Improving a two-helix minibinder against a DUF2845 domain-containing protein, one variant at a time

The target is a DUF2845 domain-containing protein from Gammaproteobacteria, and the sequence shown may be only one domain of it. The binder is a minibinder of 86 residues.

Target sequence: MKALLLPLALCLPLAAHASSTLRCESGLVSLGDSSAKVFNQCGEPVSQDFIGFKEVGDEYGFRNEVKVEEWTYGPRNGMYYFLKFEGGRLSKISSKRGN
Starting binder sequence: QQQRLERQLRRFQRGMQNNVEEQQREFAEMEEEIREAEENGEGDSYEGRKLRYFLRQYQQMFARQLAQMQARYQEMAARVQQQQQQ

Computed backbone of the complex, before any changes:
Amino acid sequence: MKALLLPLALCLPLAAHASSTLRCESGLVSLGDSSAKVFNQCGEPVSQDFIGFKEVGDEYGFRNEVKVEEWTYGPRNGMYYFLKFEGGRLSKISSKRGN
Amino acid sequence: QQQRLERQLRRFQRGMQNNVEEQQREFAEMEEEIREAEENGEGDSYEGRKLRYFLRQYQQMFARQLAQMQARYQEMAARVQQQQQQ
């Protein structure tokens, strides 16, 4: 009686990681920063994707349409960075290893 | 269905208008930085030229983004018109 031990060759896919800050050439950017500040600190992204508009409520109960877009930076040491903006404010920073 | 699509189109148009207005305010902020550099005698300095370069690139980036938004708007408008013909 011999149990076949299956080798688990886990080919883990490259995973995206989220963070609250990103160091750029000209400084640090954080969630909540304006798109103009991010552009000034990080420069022109390698790609810019318009995702759509989302409806948000303001503190007065009015509904507003805000732009959702994603900027891509990299590769930098094999890493790509994805910056999501909602209403001109940085709302998410994620990264993913290329190849 | 038809009324839902028409509301979505109107909301999209409003979003584009709001975004253009917001973007124009951001451009004005960058233009003010440039004006301040010129008033301080630094308009032709490295810092002044860098500010003008960044504004030009940022405006070009927005022009491309606006084209994407307009293309999406036209696609949505075509769907609304197609539904009206059914």

All structures and outcomes here are computed, not measured: each effect comes from comparing how a structure prediction model rates the interface with and without the change.

Two binder helices cover the site. From helix 1, Phe12 and Met16 rest on target Phe50 and Phe53, Asn19 hydrogen-bonds to target Lys67, and Glu26 hydrogen-bonds to target Ser35. From helix 2, Phe54, Gln57, Tyr58 and Met61 gather around target Phe39, with Met61 also reaching target Pro45, Gln48 and Trp71. Farther along, Arg64 forms a salt bridge with target Glu44, and Gln65 hydrogen-bonds to target Lys67 and Glu69. The site is thus a greasy surface ringed by polar and charged groups. Each variant below is compared with the baseline, meaning the best design so far.

The first variant carries p.Tyr46Ala, near the start of helix 2. It is predicted to improve binding, and becomes the baseline. Neither the old tyrosine nor the new alanine has a steady contact with the target, so the contacts do not explain the gain. Any benefit is presumably indirect, perhaps through the binder's own fold.

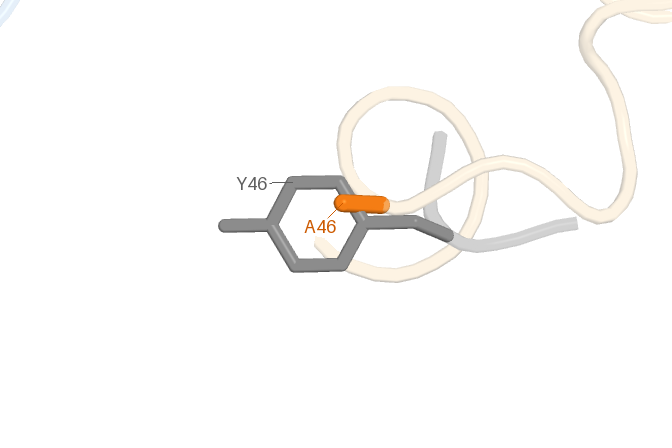
p.Tyr46Ala, with the old side chain in gray and the new one in orange; no target residue, which would be blue, is close enough to be drawn. Only one of the repeated predictions is pictured each time, with dashes for its possible hydrogen bonds; the text goes by what most predictions agree on, which may be fewer bonds.

Next comes p.Tyr58Phe, in the middle of helix 2. This substitution is also predicted to improve binding, and it joins the baseline. Tyr58 hydrogen-bonds to target Ser35 while lying against target Ser35, Ala36, Phe39 and Trp71. Phe58 gives up the hydrogen bond but keeps all four packing contacts. A likely reason is that a purely nonpolar ring suits these mostly greasy neighbors better than one carrying a hydroxyl.

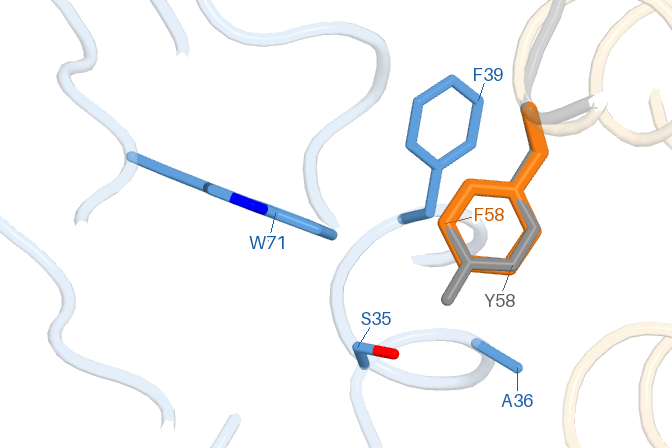
p.Tyr58Phe beside target Ser35, Ala36, Phe39 and Trp71.

On helix 1, the variant p.Asn18Ala is predicted to impair binding severely, so the baseline stands. The Asn18 side chain hydrogen-bonds to the backbone of target Glu65, and alanine, with no polar group, leaves that partner unanswered. Contacts from binder Glu22 and Glu26 to target Gly87 and Ala36 also disappear, while Asn19 gains a hydrogen bond to target Lys67. The lost backbone bond is the probable main cost.

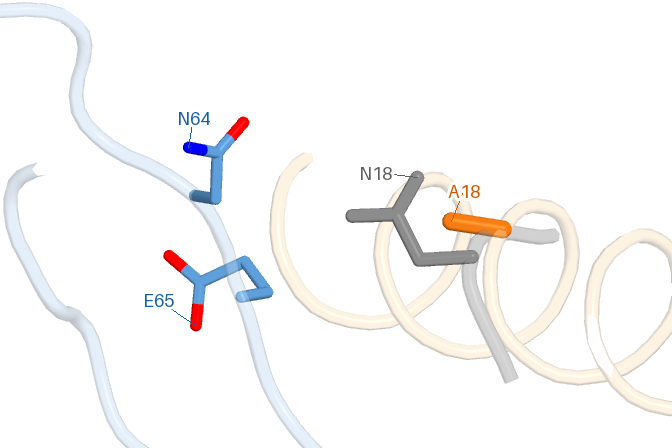
p.Asn18Ala beside target Asn64 and Glu65.

Farther along helix 1, p.Glu26Trp puts a large aromatic ring in place of a charged side chain. Binding is predicted to be severely impaired, and the baseline is kept. Glu26 hydrogen-bonds to target Ser35 and to the backbone of Ser35 and Ala36; Trp26 only rests on Ala36. Nearby, binder Glu29 loses its contacts with target Ser34 and Ala36. Tryptophan's bulk apparently cannot make up for the missing acid.

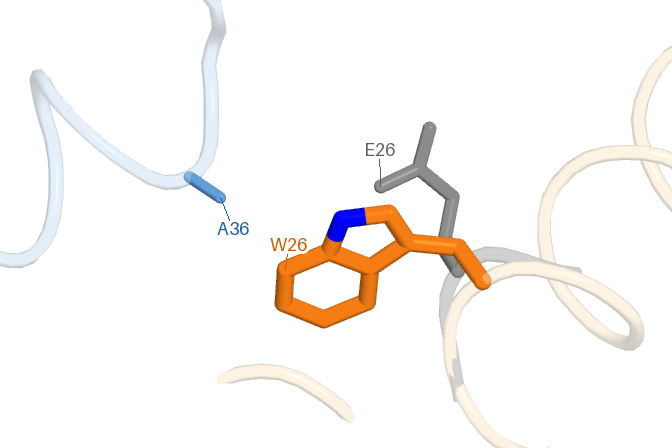
p.Glu26Trp beside target Ala36, with the old binder laid onto the new pose.

One helical turn on, p.Glu29Ser is predicted to impair binding, though less drastically, and it is not carried forward. Glu29 hydrogen-bonds to target Ser34 and packs against target Ala36, whereas Ser29 has no steady contact with the target. Serine is polar but short, so it probably cannot reach. The bond from Glu26 to the target Ser35 side chain goes as well.

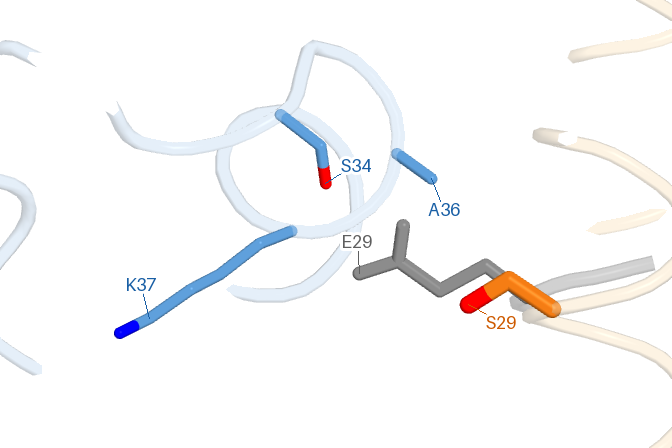
p.Glu29Ser beside target Ser34, Ala36 and Lys37.

With p.Glu33Asp, near the end of helix 1, predicted binding is essentially unchanged, and the baseline remains. Both side chains make only marginal contact with target Asn40. Since the charge is kept and little was at stake here, the shorter acid plausibly costs nothing. Glu22 loses its contact with target Gly87, again without visible effect.

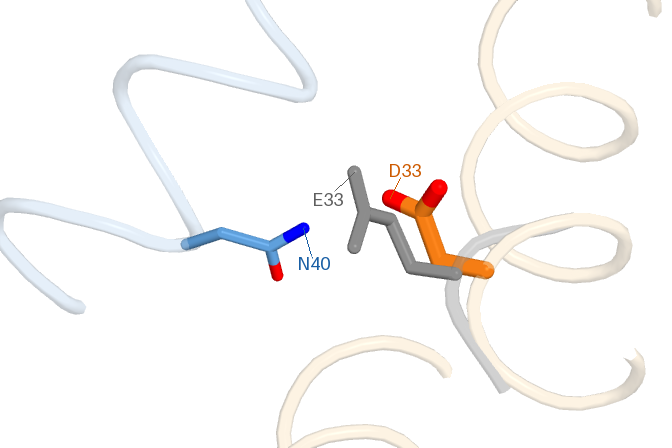
p.Glu33Asp beside target Asn40.

Three substitutions come together in the next variant: p.Asn18Asp on helix 1, with p.Phe54Ala and p.Phe58Arg on helix 2. Together they are predicted to impair binding severely, and none is kept. Asp18 loses the hydrogen bond to the backbone of target Glu65. Ala54 still touches target Phe39 but not Asn40 or Gly43. Arg58 hydrogen-bonds to target Ser35, yet gives up packing on Ser35, Ala36 and Trp71. Placing a charge where a nonpolar ring sat is a plausible part of the harm, but the three effects cannot be separated.

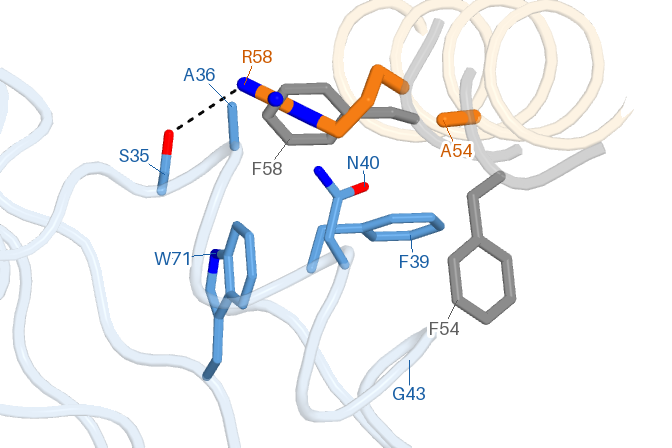
p.Phe58Arg and p.Phe54Ala beside target Ser35, Ala36, Phe39, Asn40, Gly43 and Trp71.

The variant p.Phe12Lys changes the helix 1 residue that packs on target Phe50 and Phe53. It is predicted to impair binding severely, and the baseline holds. The model no longer places the binder with confidence, so there are no new contacts to compare. A charged lysine is likely a poor partner for two aromatic side chains.

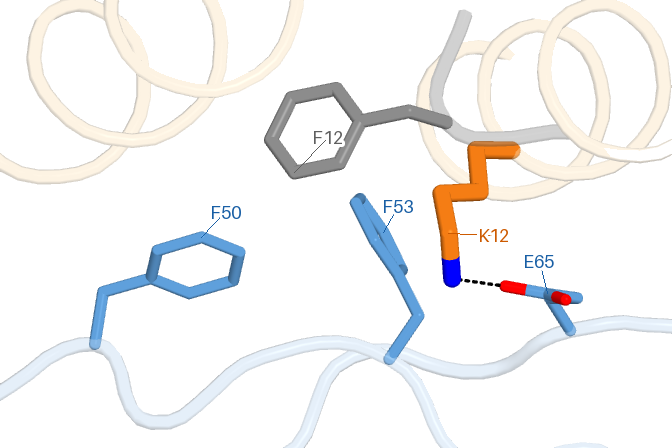
p.Phe12Lys beside target Phe50, Phe53 and Glu65.

Another triple variant combines p.Glu22Gln on helix 1 with p.Phe54Asn and p.Gln68Arg on helix 2. The set is predicted to improve binding, and all three enter the baseline. Gln22 keeps its packing on target Gly87 but loses a hydrogen bond to the backbone of Gly88. Asn54 stays against target Phe39 and adds a hydrogen bond to Asn40, while its contact with Gly43 ends. Arg68 hydrogen-bonds to target Gln48, where Gln68 makes only marginal contact. The new polar contacts may help, but no variant shows which substitution matters most.

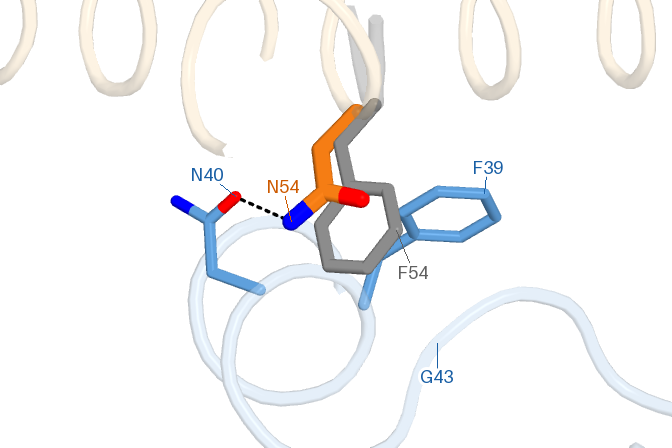
p.Phe54Asn beside target Phe39, Asn40 and Gly43.

On helix 2, p.Gln57Gly trims away an entire side chain. Predicted binding is about the same, and the baseline is unchanged. Gln57 packs on target Phe39, and Gly57 scarcely meets it. That contact therefore seems to contribute little, perhaps because other binder residues already cover Phe39.

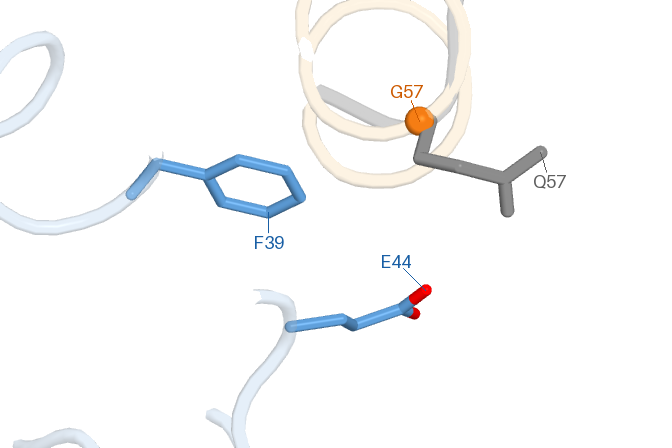
p.Gln57Gly beside target Phe39 and Glu44.

Position 12 returns with p.Phe12Ile, a nonpolar replacement this time. Even so, the variant is predicted to impair binding severely, and Phe12 stays. Once more the binder has no confidently predicted placement, so its contacts cannot be read. Isoleucine is greasy but smaller and not aromatic, which suggests that target Phe50 and Phe53 call for a full ring.

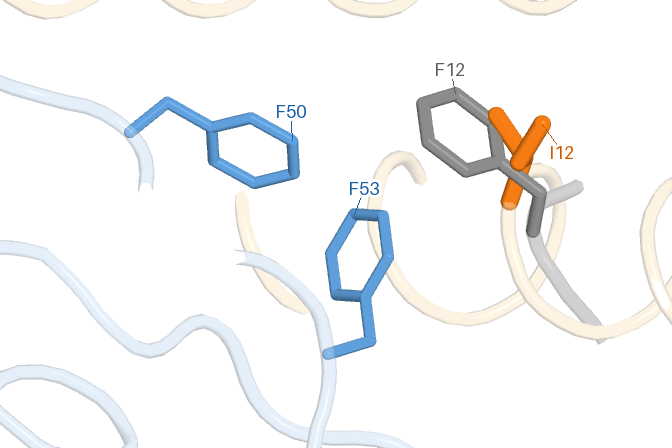
p.Phe12Ile beside target Phe50 and Phe53, with the variant laid onto the earlier design's pose.

Three helix 2 substitutions follow: p.Gln57Gly again, p.Met61Leu and p.Phe62Asn. Predicted binding barely moves, so the baseline is retained. Leu61 preserves every packing contact of Met61, with target Phe39, Pro45, Gln48 and Trp71, as might be expected of two nonpolar side chains of similar size. Phe62 has no steady contact with the target, and Asn62 just grazes Lys67.

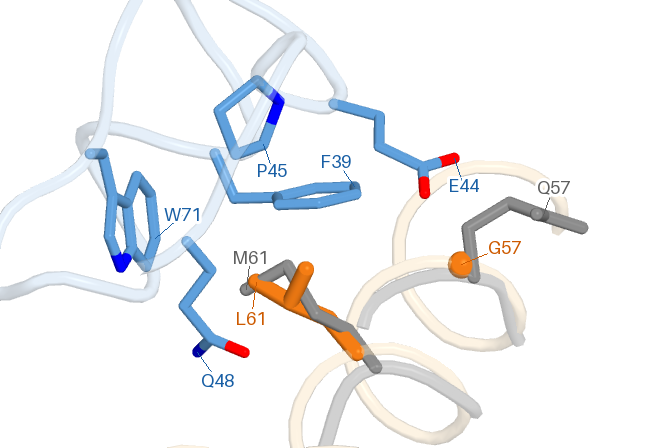
p.Met61Leu and p.Gln57Gly beside target Phe39, Glu44, Pro45, Gln48 and Trp71.

The variant with p.Asn40Arg, p.Gln65Leu and p.Arg79Glu also leaves predicted binding about where it was, and the baseline does not change. Binder positions 40 and 79 have no steady target contact before or after. Leu65 loses hydrogen bonds to target Gln48, Lys67 and Glu69, but packs on Gln48, Phe50 and Lys67. Its added nonpolar contact may offset the lost polar ones.

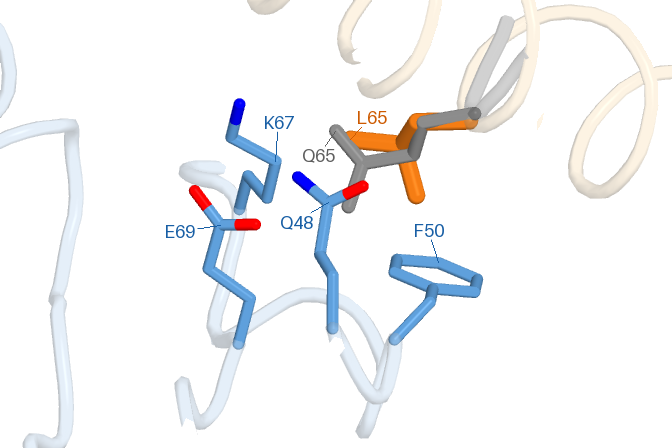
p.Gln65Leu beside target Gln48, Phe50, Lys67 and Glu69.

Next, p.Glu26Ala and p.Met30Ala on helix 1 are joined by p.Arg68Glu on helix 2. This combination is predicted to impair binding, and the baseline stays put. Ala26 loses the hydrogen bonds to target Ser35 and Ala36, Ala30 hardly reaches Ala36, and Glu68 no longer bonds to Gln48. Cutting two side chains down to alanine probably thins the contact around Ala36, though the share of each change is unknown.

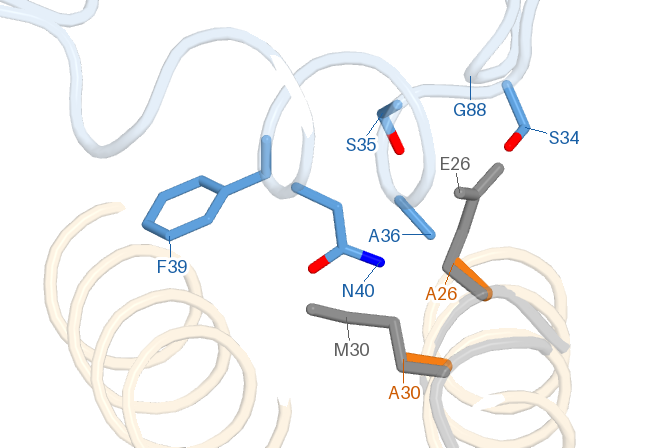
p.Glu26Ala and p.Met30Ala beside target Ser34, Ser35, Ala36, Phe39, Asn40 and Gly88.

The set p.Asn19Glu, p.Met61Tyr and p.Gln65Glu is predicted to impair binding severely, and is dropped. Glu19 does gain a salt bridge with target Lys67. Tyr61, however, no longer packs on target Phe39 and Pro45, though it hydrogen-bonds to Trp71. Glu65 of the binder loses its hydrogen bonds and sits near target Glu69, where like charges should repel. That repulsion is a reasonable suspect, but not an isolated cause.

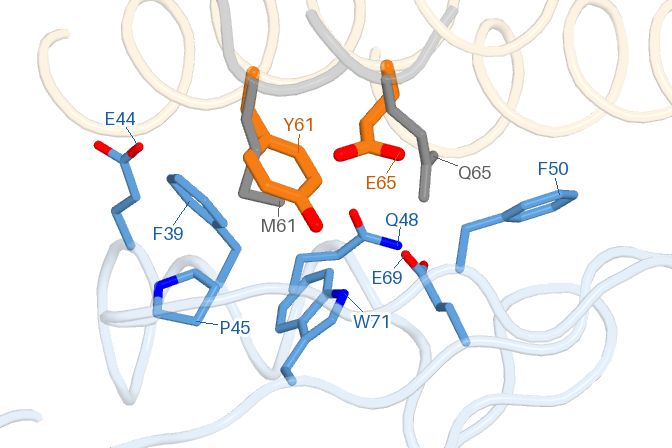
p.Met61Tyr and p.Gln65Glu beside target Phe39, Glu44, Pro45, Gln48, Phe50, Glu69 and Trp71.

With p.Arg14Leu and p.Glu29Ala on helix 1 and p.Arg72His on helix 2, binding is again predicted to be severely impaired, leaving the baseline as it was. Ala29 loses both the hydrogen bond to target Ser34 and the packing on Ala36, much as Ser29 did. Arg14 and Arg72 had only marginal contacts, and their replacements have none. The loss of the acid at position 29 probably contributes, but its share is not isolated.

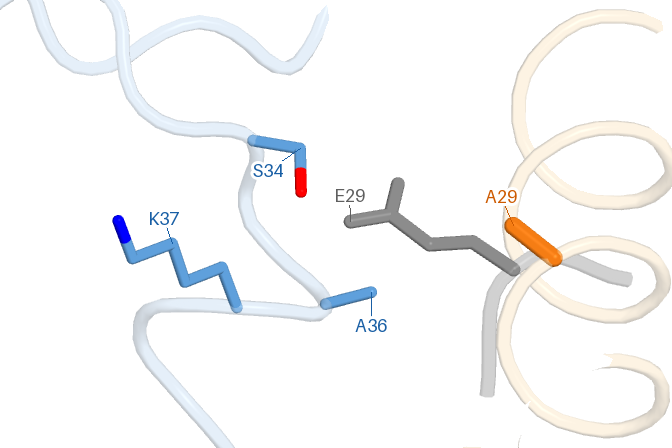
p.Glu29Ala beside target Ser34, Ala36 and Lys37.

The substitution p.Gln60Arg, on helix 2, has almost no predicted effect on binding, and the baseline is kept. Neither side chain has a steady contact with the target, which fits the result. Arg68 loses its hydrogen bond to target Gln48 here, so that bond may not be essential.

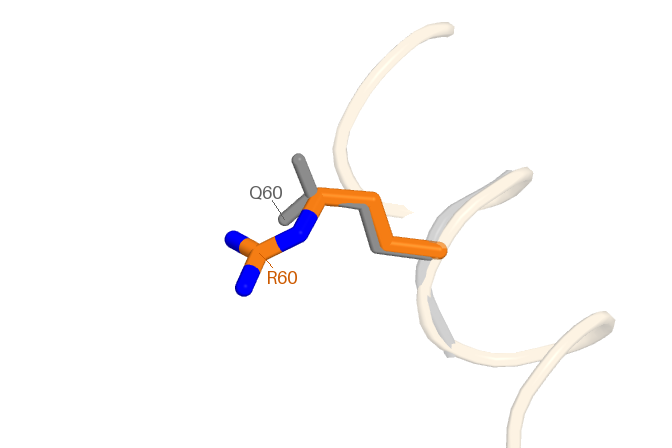
p.Gln60Arg, with no target residue close enough to be drawn.

Finally, p.Leu51Ile swaps one nonpolar side chain for another near the start of helix 2. Predicted binding is about the same, and the baseline stands. Both residues only brush target Asn40, so little was likely to change. Asn19 loses its hydrogen bond to target Lys67, and Glu26 one to the backbone of Ser35, without apparent penalty.

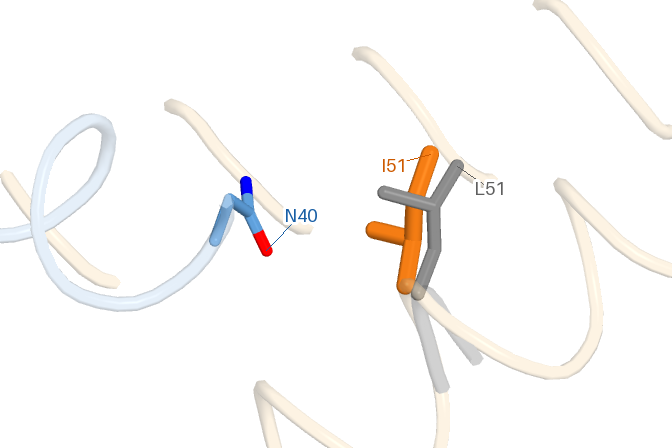
p.Leu51Ile beside target Asn40.

The overall best design therefore carries p.Glu22Gln, p.Tyr46Ala, p.Phe54Asn, p.Tyr58Phe and p.Gln68Arg, and its predicted binding is far better than that of the starting binder.

Final binder sequence: QQQRLERQLRRFQRGMQNNVEQQQREFAEMEEEIREAEENGEGDSAEGRKLRYNLRQFQQMFARQLARMQARYQEMAARVQQQQQQ

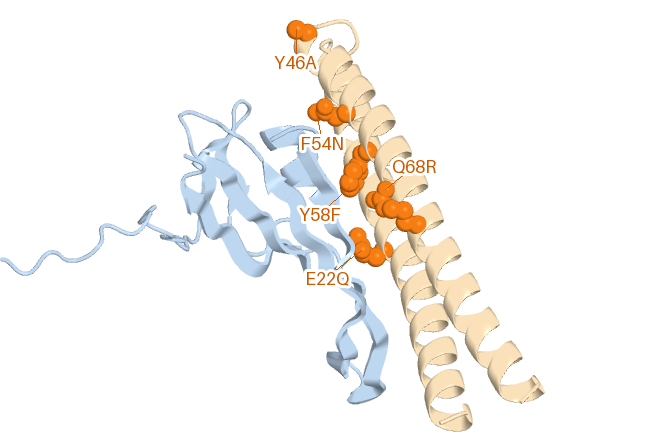
The whole final complex, with the target in pale blue, the binder in pale orange, and the side chains that differ from the start as orange spheres.

What does this target want from a binder? On helix 1, the predictions favor phenylalanine at position 12, against target Phe50 and Phe53; neither a charged nor a smaller nonpolar side chain holds its place. They favor asparagine at 18, facing the backbone of target Glu65. They also favor glutamate at 26 and 29, which hydrogen-bonds around target Ser34, Ser35 and Ala36. Tryptophan at 26 and serine at 29 each do harm alone, and alanine at either appears only in harmful combinations.

On helix 2, the predictions favor a nonpolar aromatic ring at 58 and a flexible, nonpolar side chain at 61, where leucine is tolerated alongside other changes. Arginine at 58 and tyrosine at 61 occur only in impaired combinations, so caution there is sensible rather than proven. Position 65 accepts glutamine or, in company, leucine; an acid near target Glu69 looks risky. Glutamine at 22, asparagine at 54 and arginine at 68 are favored as a set, with their separate worth unknown. The salt bridge from Arg64 to target Glu44 is present from start to finish but was never tested.

Positions 33, 51, 57 and 60 tolerate the changes tried, so they offer room for other needs. Position 46 is a reminder that a residue without target contacts can still matter. Overall, the predictions favor keeping the aromatic and acidic anchors of helix 1, keeping the center of helix 2 nonpolar, and avoiding charge where the target is greasy.